# Side-chain swaps in a nanobody against RNA 2',3'-cyclic phosphodiesterase

A surface rich in charged residues is well solvated, and a binder must compensate for the water it displaces there. The site considered here, on RNA 2',3'-cyclic phosphodiesterase from Bacillota, poses this problem with arginines, a lysine and a glutamate set among aromatic and aliphatic side chains. All structures and binding effects described below come from computation rather than experiment.

Target sequence: MRLFISIQFPAPMIKALEAFQSRLKASSVEGYFAVWENLHLTLAFIGDYGAPDAVMDVIESVPFEPMTMKLHGMGNFGELYWAGIEQNAGLENYVKRLRRALVEHKIPYDRKRFYPHITVVRKAIFHGRTILPEVEPPQGEMVIEHISLMRSERGKHGMIYTEIGRT

Starting nanobody: QVQLVESGGGLVQPGGRLRLSCAASGFTFKDYIMQWYRQSPGTERELVAAISMSGRGTDYGDSVKGRFTISRDNAKTTVYLEMNSLKPEDTATYYCSADGEYDEYWGRGTQVTVSS

A model of the two together, with the target as the first chain:
Amino acid sequence: MRLFISIQFPAPMIKALEAFQSRLKASSVEGYFAVWENLHLTLAFIGDYGAPDAVMDVIESVPFEPMTMKLHGMGNFGELYWAGIEQNAGLENYVKRLRRALVEHKIPYDRKRFYPHITVVRKAIFHGRTILPEVEPPQGEMVIEHISLMRSERGKHGMIYTEIGRT
Amino acid sequence: QVQLVESGGGLVQPGGRLRLSCAASGFTFKDYIMQWYRQSPGTERELVAAISMSGRGTDYGDSVKGRFTISRDNAKTTVYLEMNSLKPEDTATYYCSADGEYDEYWGRGTQVTVSS
């Protein structure tokens, strides 16, 4: 079972991100635009793991206080275009505590530096694959109240993400 | 069943021209990025050209820029590679590829040989 820990978005955030995707399309960006159901912010990618209840217990064991998250900027990792968030020390500190708890319970996760980003287009093409278009980044904010455990599956028409737990 | 069938390869003299075609079926062609790759014996496949779903966005390998042109016809579900000013180093098997978000499909390839 492929697992990841994420923040899921309310409708206003989804609308802001979809509007951003529309601006990218209007600027002649092509590629694989994330469907609204798949828009999220990953906190930790676990990958294949056989005990999802153990992961959920770890998430529940790490205190989380609600905080505001704001969309800020845009960027790319090669052909992957993303929306950013404003620096958030509370979220960064939470992710550090979450990662420590995963290690303590011997749950492997992708140990790359936490660099919050919201994927909006994969395999993007715009005047060559390395050029980021000049469009207005998305604006929006939300209160993070819940942490979600997600299952990732490959479906017939792309990735299917299923929430299998939340705080 | 997905199929990609390349054609138009052959033997040509240096400085010559060829036009490759790749007929596609078994998937929604207009929704896929299409690519041409090539491979010589003992080497890894290298990207030659890529084209966006609409055909308006293109990218090329450095060694073929200005000489090769990728295009597509979504109504005919076909992608093309126009090859001009051919050189002996362009000798390779050329493969058509459909590069999806999480999947990819490959043709069997067509041989291009550039020799005197």
């Amino acid at each position: 079972m492929r697992l990841f820990i994420s923040i899921q978005f309310p409708a206003p955030m989804i609308k802001a991100l979809e509007a951003f995707q529309s601006r990218l399309k209007a600027s002649s960006v092509e590629g694989y635009f994330a469907v609204w159901e798949n828009l999220h912010l990953t906190l930790a990618f676990i990958g294949d793991y056989g005990a999802p209840d153990a992961v959920m217990d770890v998430i529940e064991s790490v205190p989380f206080e609600p905080m505001t998250m704001k969309l800020h900027g845009m960027g790319n990792f090669g052909e992957l275009y993303w929306a950013g968030i404003e620096q958030n020390a509370g979220l960064e500190n939470y992710v550090k505590r979450l990662r420590r708890a995963l290690v303590e319970h011997k749950i492997p996760y992708d140990r790359k530096r936490f660099y919050p980003h919201i994927t909006v287009v994969r395999k993007a093409i715009f005047h060559g694959r390395t050029i980021l278009p000049e469009v207005e980044p998305p604006q929006g904010e939300m209160v993070i109240e819940h942490i979600s455990l997600m299952r990732s599956e490959r479906g017939k028409h792309g990735m299917i993400y299923t929430e299998i737990g939340r705080t | 069943q997905v199929q990609l069938v390349e054609s138009g390869g052959g033997l040509v003299q240096p400085g010559g021209r060829l036009r490759l075609s790749c007929a596609a079926s078994g998937f929604t062609f207009k929704d896929y990025i299409m690519q041409w790759y090539r491979q010589s014996p003992g080497t890894e496949r290298e990207l030659v050209a890529a084209i966006s779903m609409s055909g308006r966005g293109t990218d090329y390998g450095d060694s073929v820029k200005g000489r090769f042109t990728i295009s597509r016809d979504n109504a005919k579900t076909t992608v093309y590679l126009e090859m001009n000013s051919l050189k002996p180093e362009d000798t390779a098997t050329y493969y058509c590829s459909a590069d999806g978000e999480y999947d990819e499909y490959w043709g069997r390839g067509t041989q291009v040989t550039v020799s005197s």

Residues are numbered sequentially along each chain, not by an antibody scheme, and CDR1 to CDR3 are the nanobody's binding loops. Each candidate is made from and compared with the baseline, the best design up to that point.

## G57I and D103E

Binder G57 in CDR2 only grazes target E30 and I125, and D103 in CDR3 grazes target R154. The predicted effect of swapping both is negative, so the starting design remains the baseline. I57 packs against target I125, while E103 finds no lasting partner. Losing glycine's flexibility may cost more than the packing returns, although either swap could be responsible.

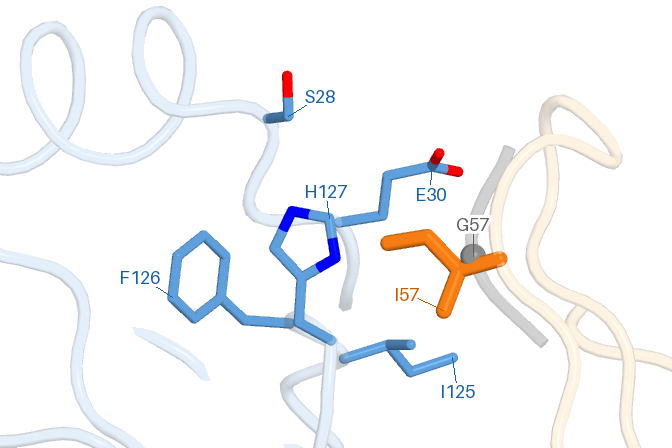
G57I near target E30, I125 and F126, with the old side chain in gray, the new one in orange and target residues in blue. The close-ups each come from a single predicted structure, whose polar contacts are dashed; the text counts only contacts that most of the models share.

## Q35W

At the end of CDR1, binder Q35 makes marginal contact with target R129. Tryptophan here has a strongly negative predicted effect and is discarded. The complex cannot be modelled reliably, so the new contacts are unknown. The indole may simply be too bulky for this position.

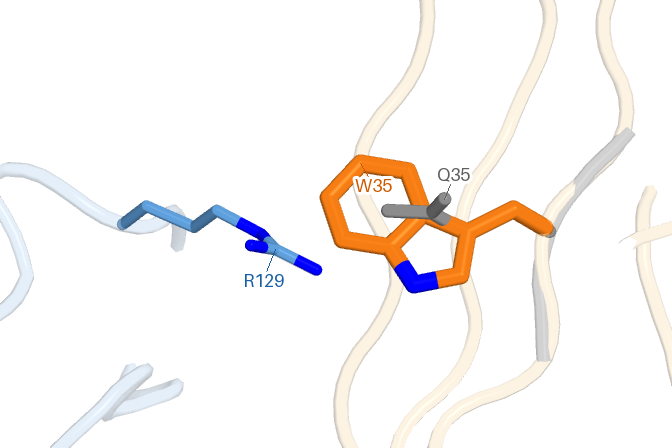
Q35W laid onto the baseline's pose, beside target R129.

## S54R and T58S

In CDR2, binder S54 hydrogen-bonds to target E30 through both backbone and side chain, while T58 brushes target G128. The predicted effect is positive, and this candidate becomes the baseline.

R54 keeps the backbone bond and packs against target E30, and S58 lightly touches target I125. Nearby, binder R56 gains packing with target S28 and E30 and a backbone hydrogen bond to E30. A closer fit of the loop around the glutamate probably explains the gain, but neither swap can be credited alone.

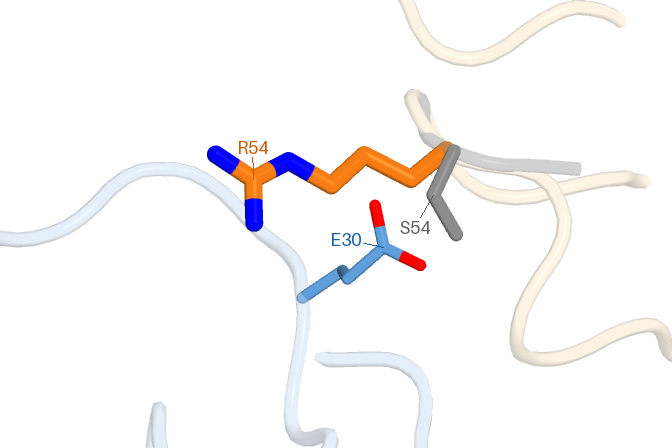
S54R beside target E30.

## Y32N and E101D

Binder Y32 in CDR1 has only glancing contact with the target's own Y32, against which binder E101 in CDR3 packs. Together the swaps have a negative predicted effect, and the baseline stands.

N32 remains peripheral. D101 keeps the packing and adds a salt bridge and a backbone hydrogen bond to target R122. These contacts do not explain the decline, which might instead reflect a role for the binder's tyrosine in shaping CDR1.

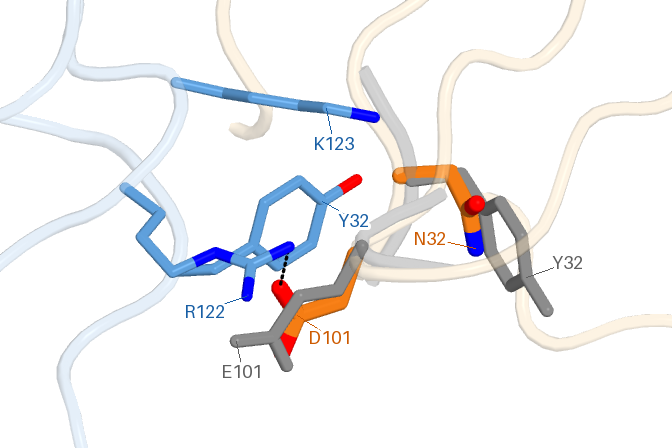
E101D and Y32N with target Y32, R122 and K123.

## R56L

Binder R56 rests against target S28 and E30, with a backbone hydrogen bond to the latter. With leucine the predicted effect is positive, and the swap is carried forward.

L56 preserves these contacts, so they do not require a positive charge. Binder R54 now forms a salt bridge with target E30, and M53 trades its backbone bond to that residue for packing. Removing a neighbouring arginine plausibly frees R54 to pair with the carboxylate.

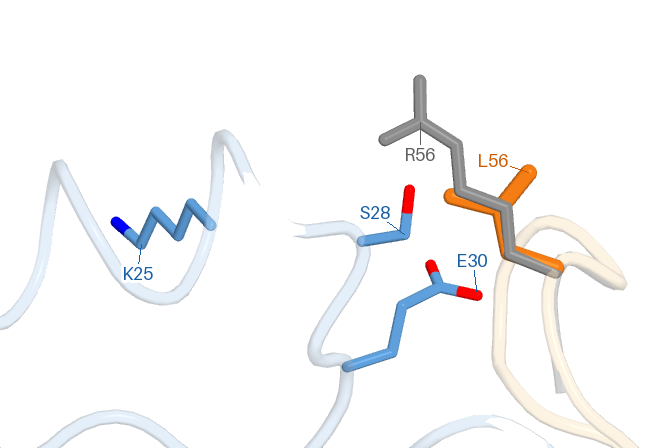
R56L with target K25, S28 and E30.

## M53T

Binder M53 in CDR2 lies across target E30, G31 and Y32. The predicted effect of threonine is strongly negative, and methionine stays. No dependable binding pose emerges. A short, branched, polar side chain probably cannot cover this target loop as flexible methionine does.

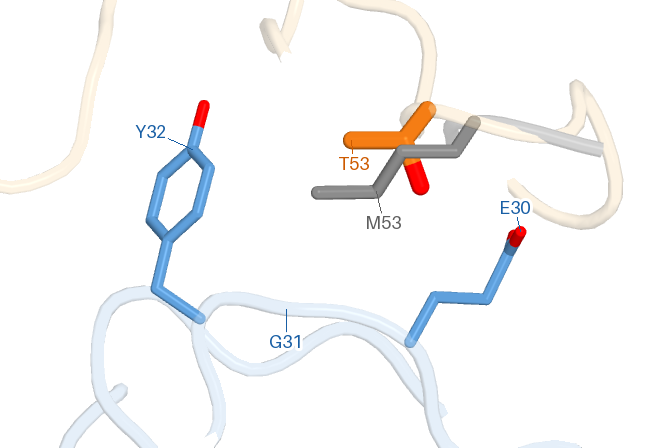
M53T with target E30, G31 and Y32.

## S58Y and E101F

Binder S58 skims target I125, H127 and G128, while E101 packs against target Y32 and R122. This pair has a large negative predicted effect and is dropped.

Y58 forms backbone-to-backbone hydrogen bonds with target F126 and G128. F101 packs against target Y32, G158 and M159 and makes a backbone bond to that tyrosine. Although further hydrogen bonds appear elsewhere, binder I33 loses its hold on target Y32, and Y102 loses its bond to target R122. The added rings seem to displace contacts worth more than those they create.

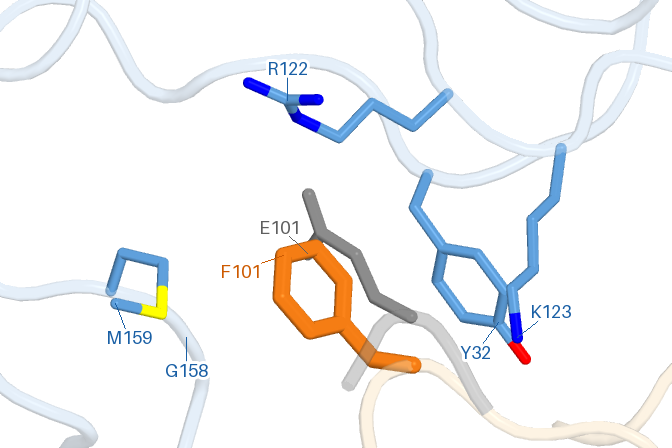
E101F among target Y32, R122, K123, G158 and M159.

## G55R and L56F

Binder G55 just reaches target E30, and L56 packs against target S28 and E30 while making a backbone bond to E30. The predicted effect is strongly negative, leaving the baseline unchanged. The nanobody cannot be placed with confidence. The CDR2 turn may need glycine's conformational freedom, or it may lack room for a rigid ring.

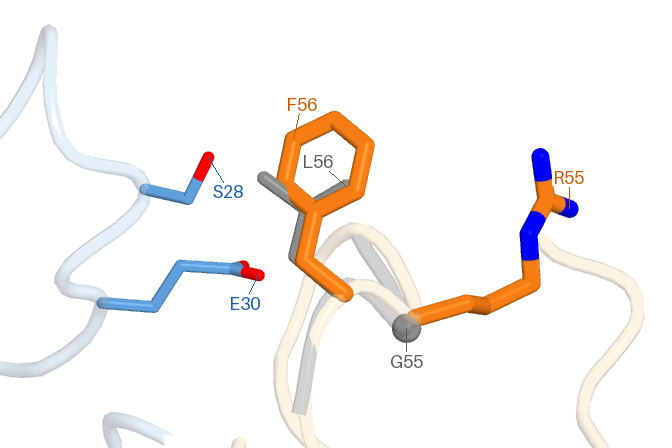
G55R and L56F beside target S28 and E30.

## Y32N and Y102F

Binder Y32 grazes target Y32, whereas Y102 in CDR3 hydrogen-bonds to target R122 and packs against R154 and M159. The candidate is set aside with a strongly negative predicted effect, and it yields no reliable pose. Phenylalanine lacks the hydroxyl that can bond to R122, which offers one explanation. However, Y32N also appears in an earlier unfavorable pair and may contribute.

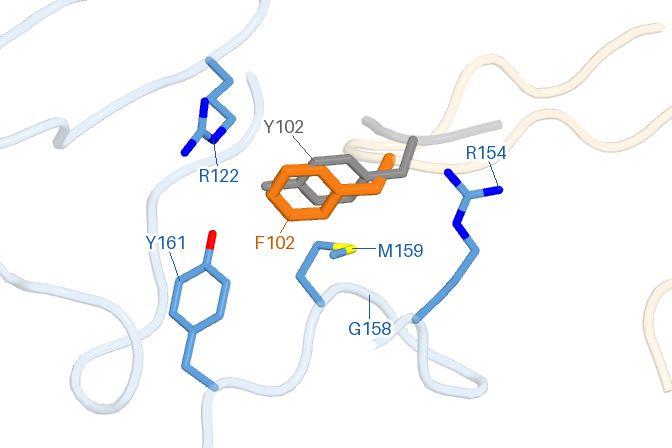
Y102F with target R122, R154, G158, M159 and Y161.

## S52K and S58Q

In CDR2, binder S52 hydrogen-bonds to target E30 and nestles against E30 and I125, while S58 skims target I125, H127 and G128. Swapping both serines has a strongly negative predicted effect, and neither change is kept.

K52 retains the packing and reaches target E79 for a salt bridge and the K123 backbone for a hydrogen bond, but no longer bonds to E30. Q58 has no stable contact. Binder M53 and G57 gain backbone bonds to target E30, yet I33, M53 and D59 each lose some packing. The long lysine may disturb a fit suited to a small residue.

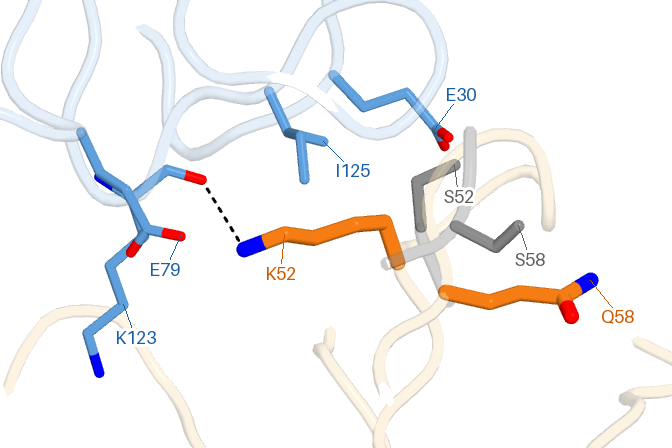
S52K and S58Q with target E30, E79, K123 and I125.

## S52I

This candidate changes only binder S52, which sits against target I125 and hydrogen-bonds to E30. The predicted effect is strongly negative, so serine is retained. No convincing model of the complex results. Isoleucine adds bulk and removes the hydroxyl, suggesting, as lysine does, that small size, the bond to E30 or both matter here.

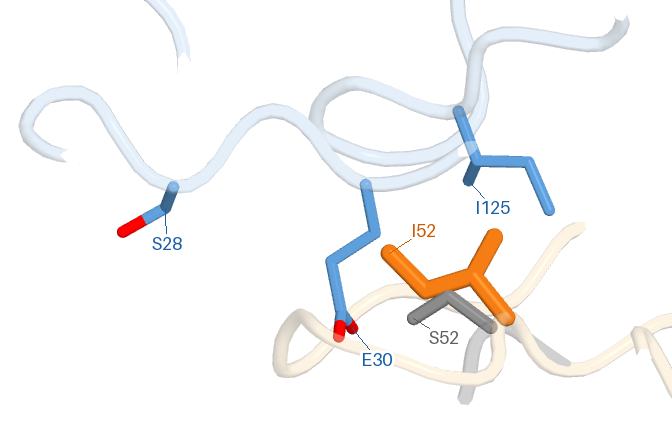
S52I laid onto the baseline's pose, near target S28, E30 and I125.

## E101D and E104K

In CDR3, binder E101 packs against target Y32 and R122, while E104 has no persistent target contact. The pair's predicted effect is positive, and both swaps enter the baseline.

D101 stays against target Y32 and forms a salt bridge with R122, although binder D103 loses its bridge to target R154. K104 makes no lasting contact. The shorter acid may position its carboxylate better, and the lysine may act through loop shape or overall charge. Because E101D also belongs to an unfavorable pair with Y32N, its individual contribution remains uncertain.

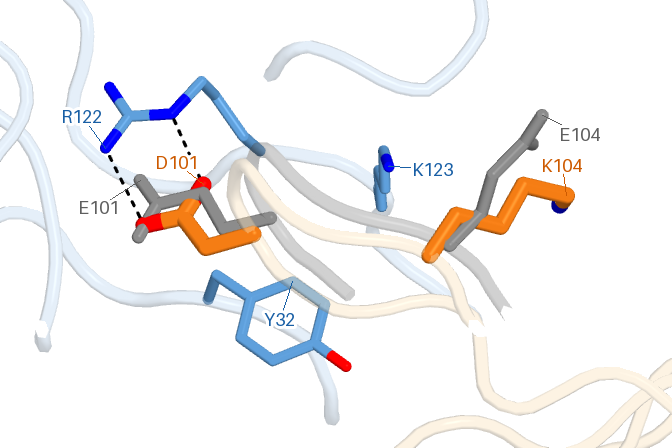
E101D and E104K with target Y32, R122 and K123.

## Y32I and I33W

Binder Y32 scarcely meets target Y32, but its CDR1 neighbour I33 makes a backbone hydrogen bond to that residue and packs among target Y32, K123 and I125. A large negative predicted effect follows, and the baseline holds.

I32 stays marginal. W33 keeps the contacts with target Y32 and I125 but replaces packing against K123 with a hydrogen bond to its backbone. Binder S52 loses packing with target E30 and I125, as does D59 with target R129. The larger ring may be pushing CDR2 away, though Y32I could share the blame.

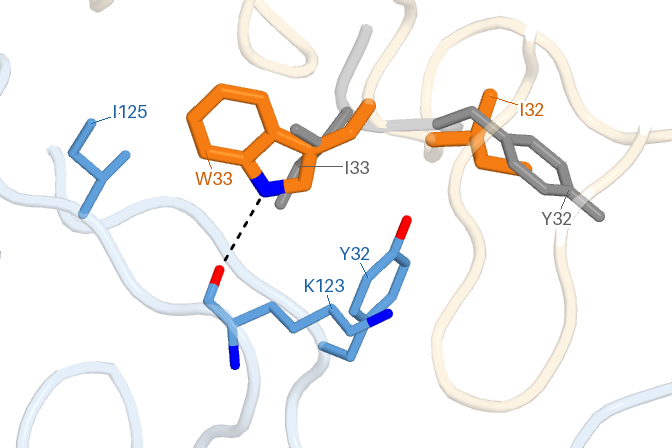
I33W and Y32I with target Y32, K123 and I125.

## G57P and Y102E

Binder G57 lies at the edge of target E30 and I125, while Y102 hydrogen-bonds to target R122 and packs against R122, G158 and M159. The predicted effect is strongly negative, and both swaps are rejected.

P57 only brushes target G128. E102 keeps contact with target M159 and makes a backbone bond to R154, but forms no salt bridge despite the nearby arginines. Binder I33 and S52 also lose packing against target I125. Loss of the ring and a constrained CDR2 backbone are both plausible causes.

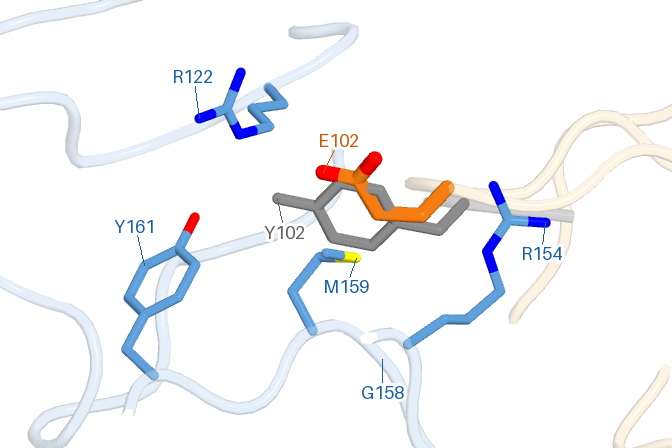
Y102E with target R122, R154, G158, M159 and Y161.

## Y102H

Here binder Y102, with its contacts to target R122, G158 and M159, is swapped alone. Histidine gives a negative predicted effect and is not adopted. H102 still hydrogen-bonds to target R122 and rests against G158 and M159, but no longer packs against the arginine. Tyrosine's larger ring therefore seems to contribute something beyond the hydrogen bond.

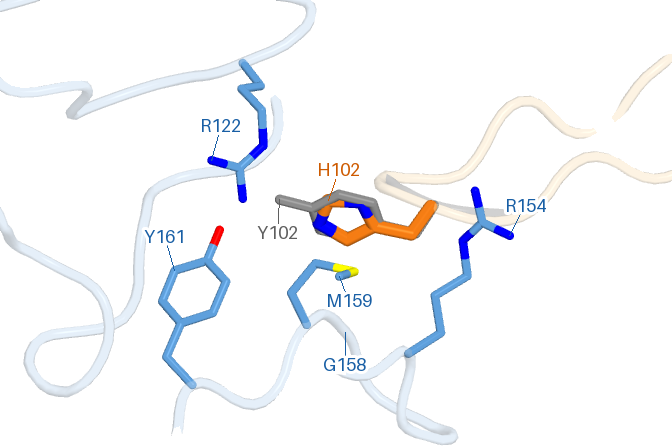
Y102H with target R122, R154, G158, M159 and Y161.

## D31H and L56S

Binder D31 in CDR1 grazes target Y32, and L56 packs against target S28 and E30 alongside its backbone bond to E30. For this pair the predicted effect is negative, so the baseline is kept.

H31 remains peripheral. S56 preserves the backbone bond and adds a side-chain bond to target E30 but gives up leucine's packing. Binder M53 likewise exchanges packing against E30 for a backbone bond. Nonpolar coverage may be worth more here than extra hydrogen bonds, although D31H is not tested separately.

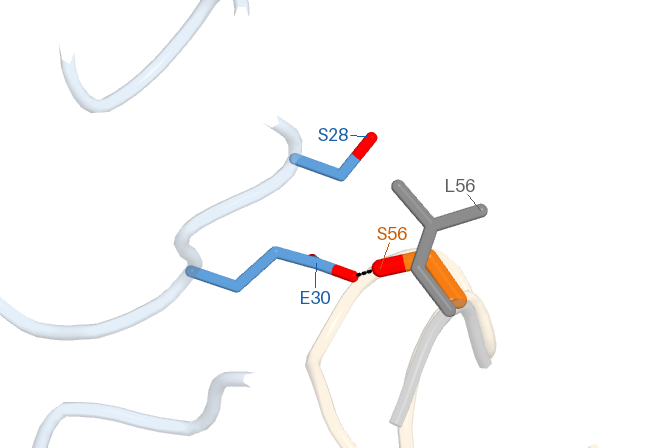
L56S beside target S28 and E30.

## S54R, R56L, T58S, E101D and E104K together

The best design carries these five swaps. Their combined predicted effect relative to the starting nanobody is strongly positive, and the interface is modelled with confidence.

Final nanobody: QVQLVESGGGLVQPGGRLRLSCAASGFTFKDYIMQWYRQSPGTERELVAAISMRGLGSDYGDSVKGRFTISRDNAKTTVYLEMNSLKPEDTATYYCSADGDYDKYWGRGTQVTVSS

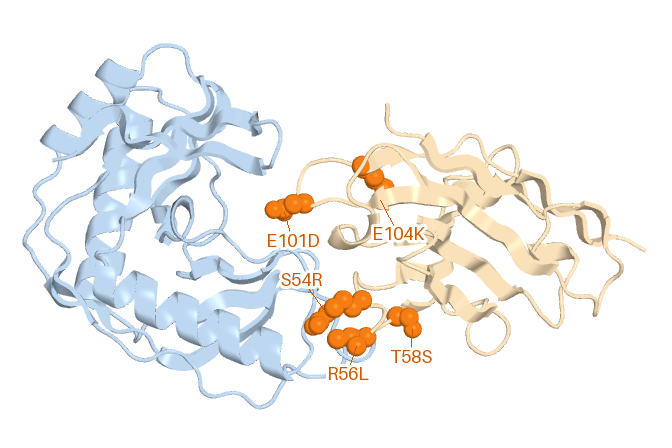
The final complex, with the target in pale blue, the binder in pale orange and the side chains that differ from the start as orange spheres.

The predictions favor a CDR2 that encloses target E30, using a small hydrogen-bonding serine at binder position 52, a flexible methionine at 53, an arginine for the salt bridge at 54 and a medium-sized nonpolar leucine at 56. In CDR1, they favor keeping aliphatic I33 against target Y32, K123 and I125.

In CDR3, the favored design pairs binder D99 with target K123 and D101 with target R122, supported by backbone bonds from binder D99 and G100. Position 102 does best with tyrosine, which offers target R122 both a ring and a hydroxyl.

The predictions argue against bulk at binder positions 35 and 52, threonine at 53 and histidine at 102. With less certainty, because the swaps come in pairs, they also disfavor large rings at 33, 56, 58 and 101 and replacement of binder Y32, G55 or G57. Overall, they favor preserving the packing around target E30, Y32, R122 and I125 over adding contacts at its expense.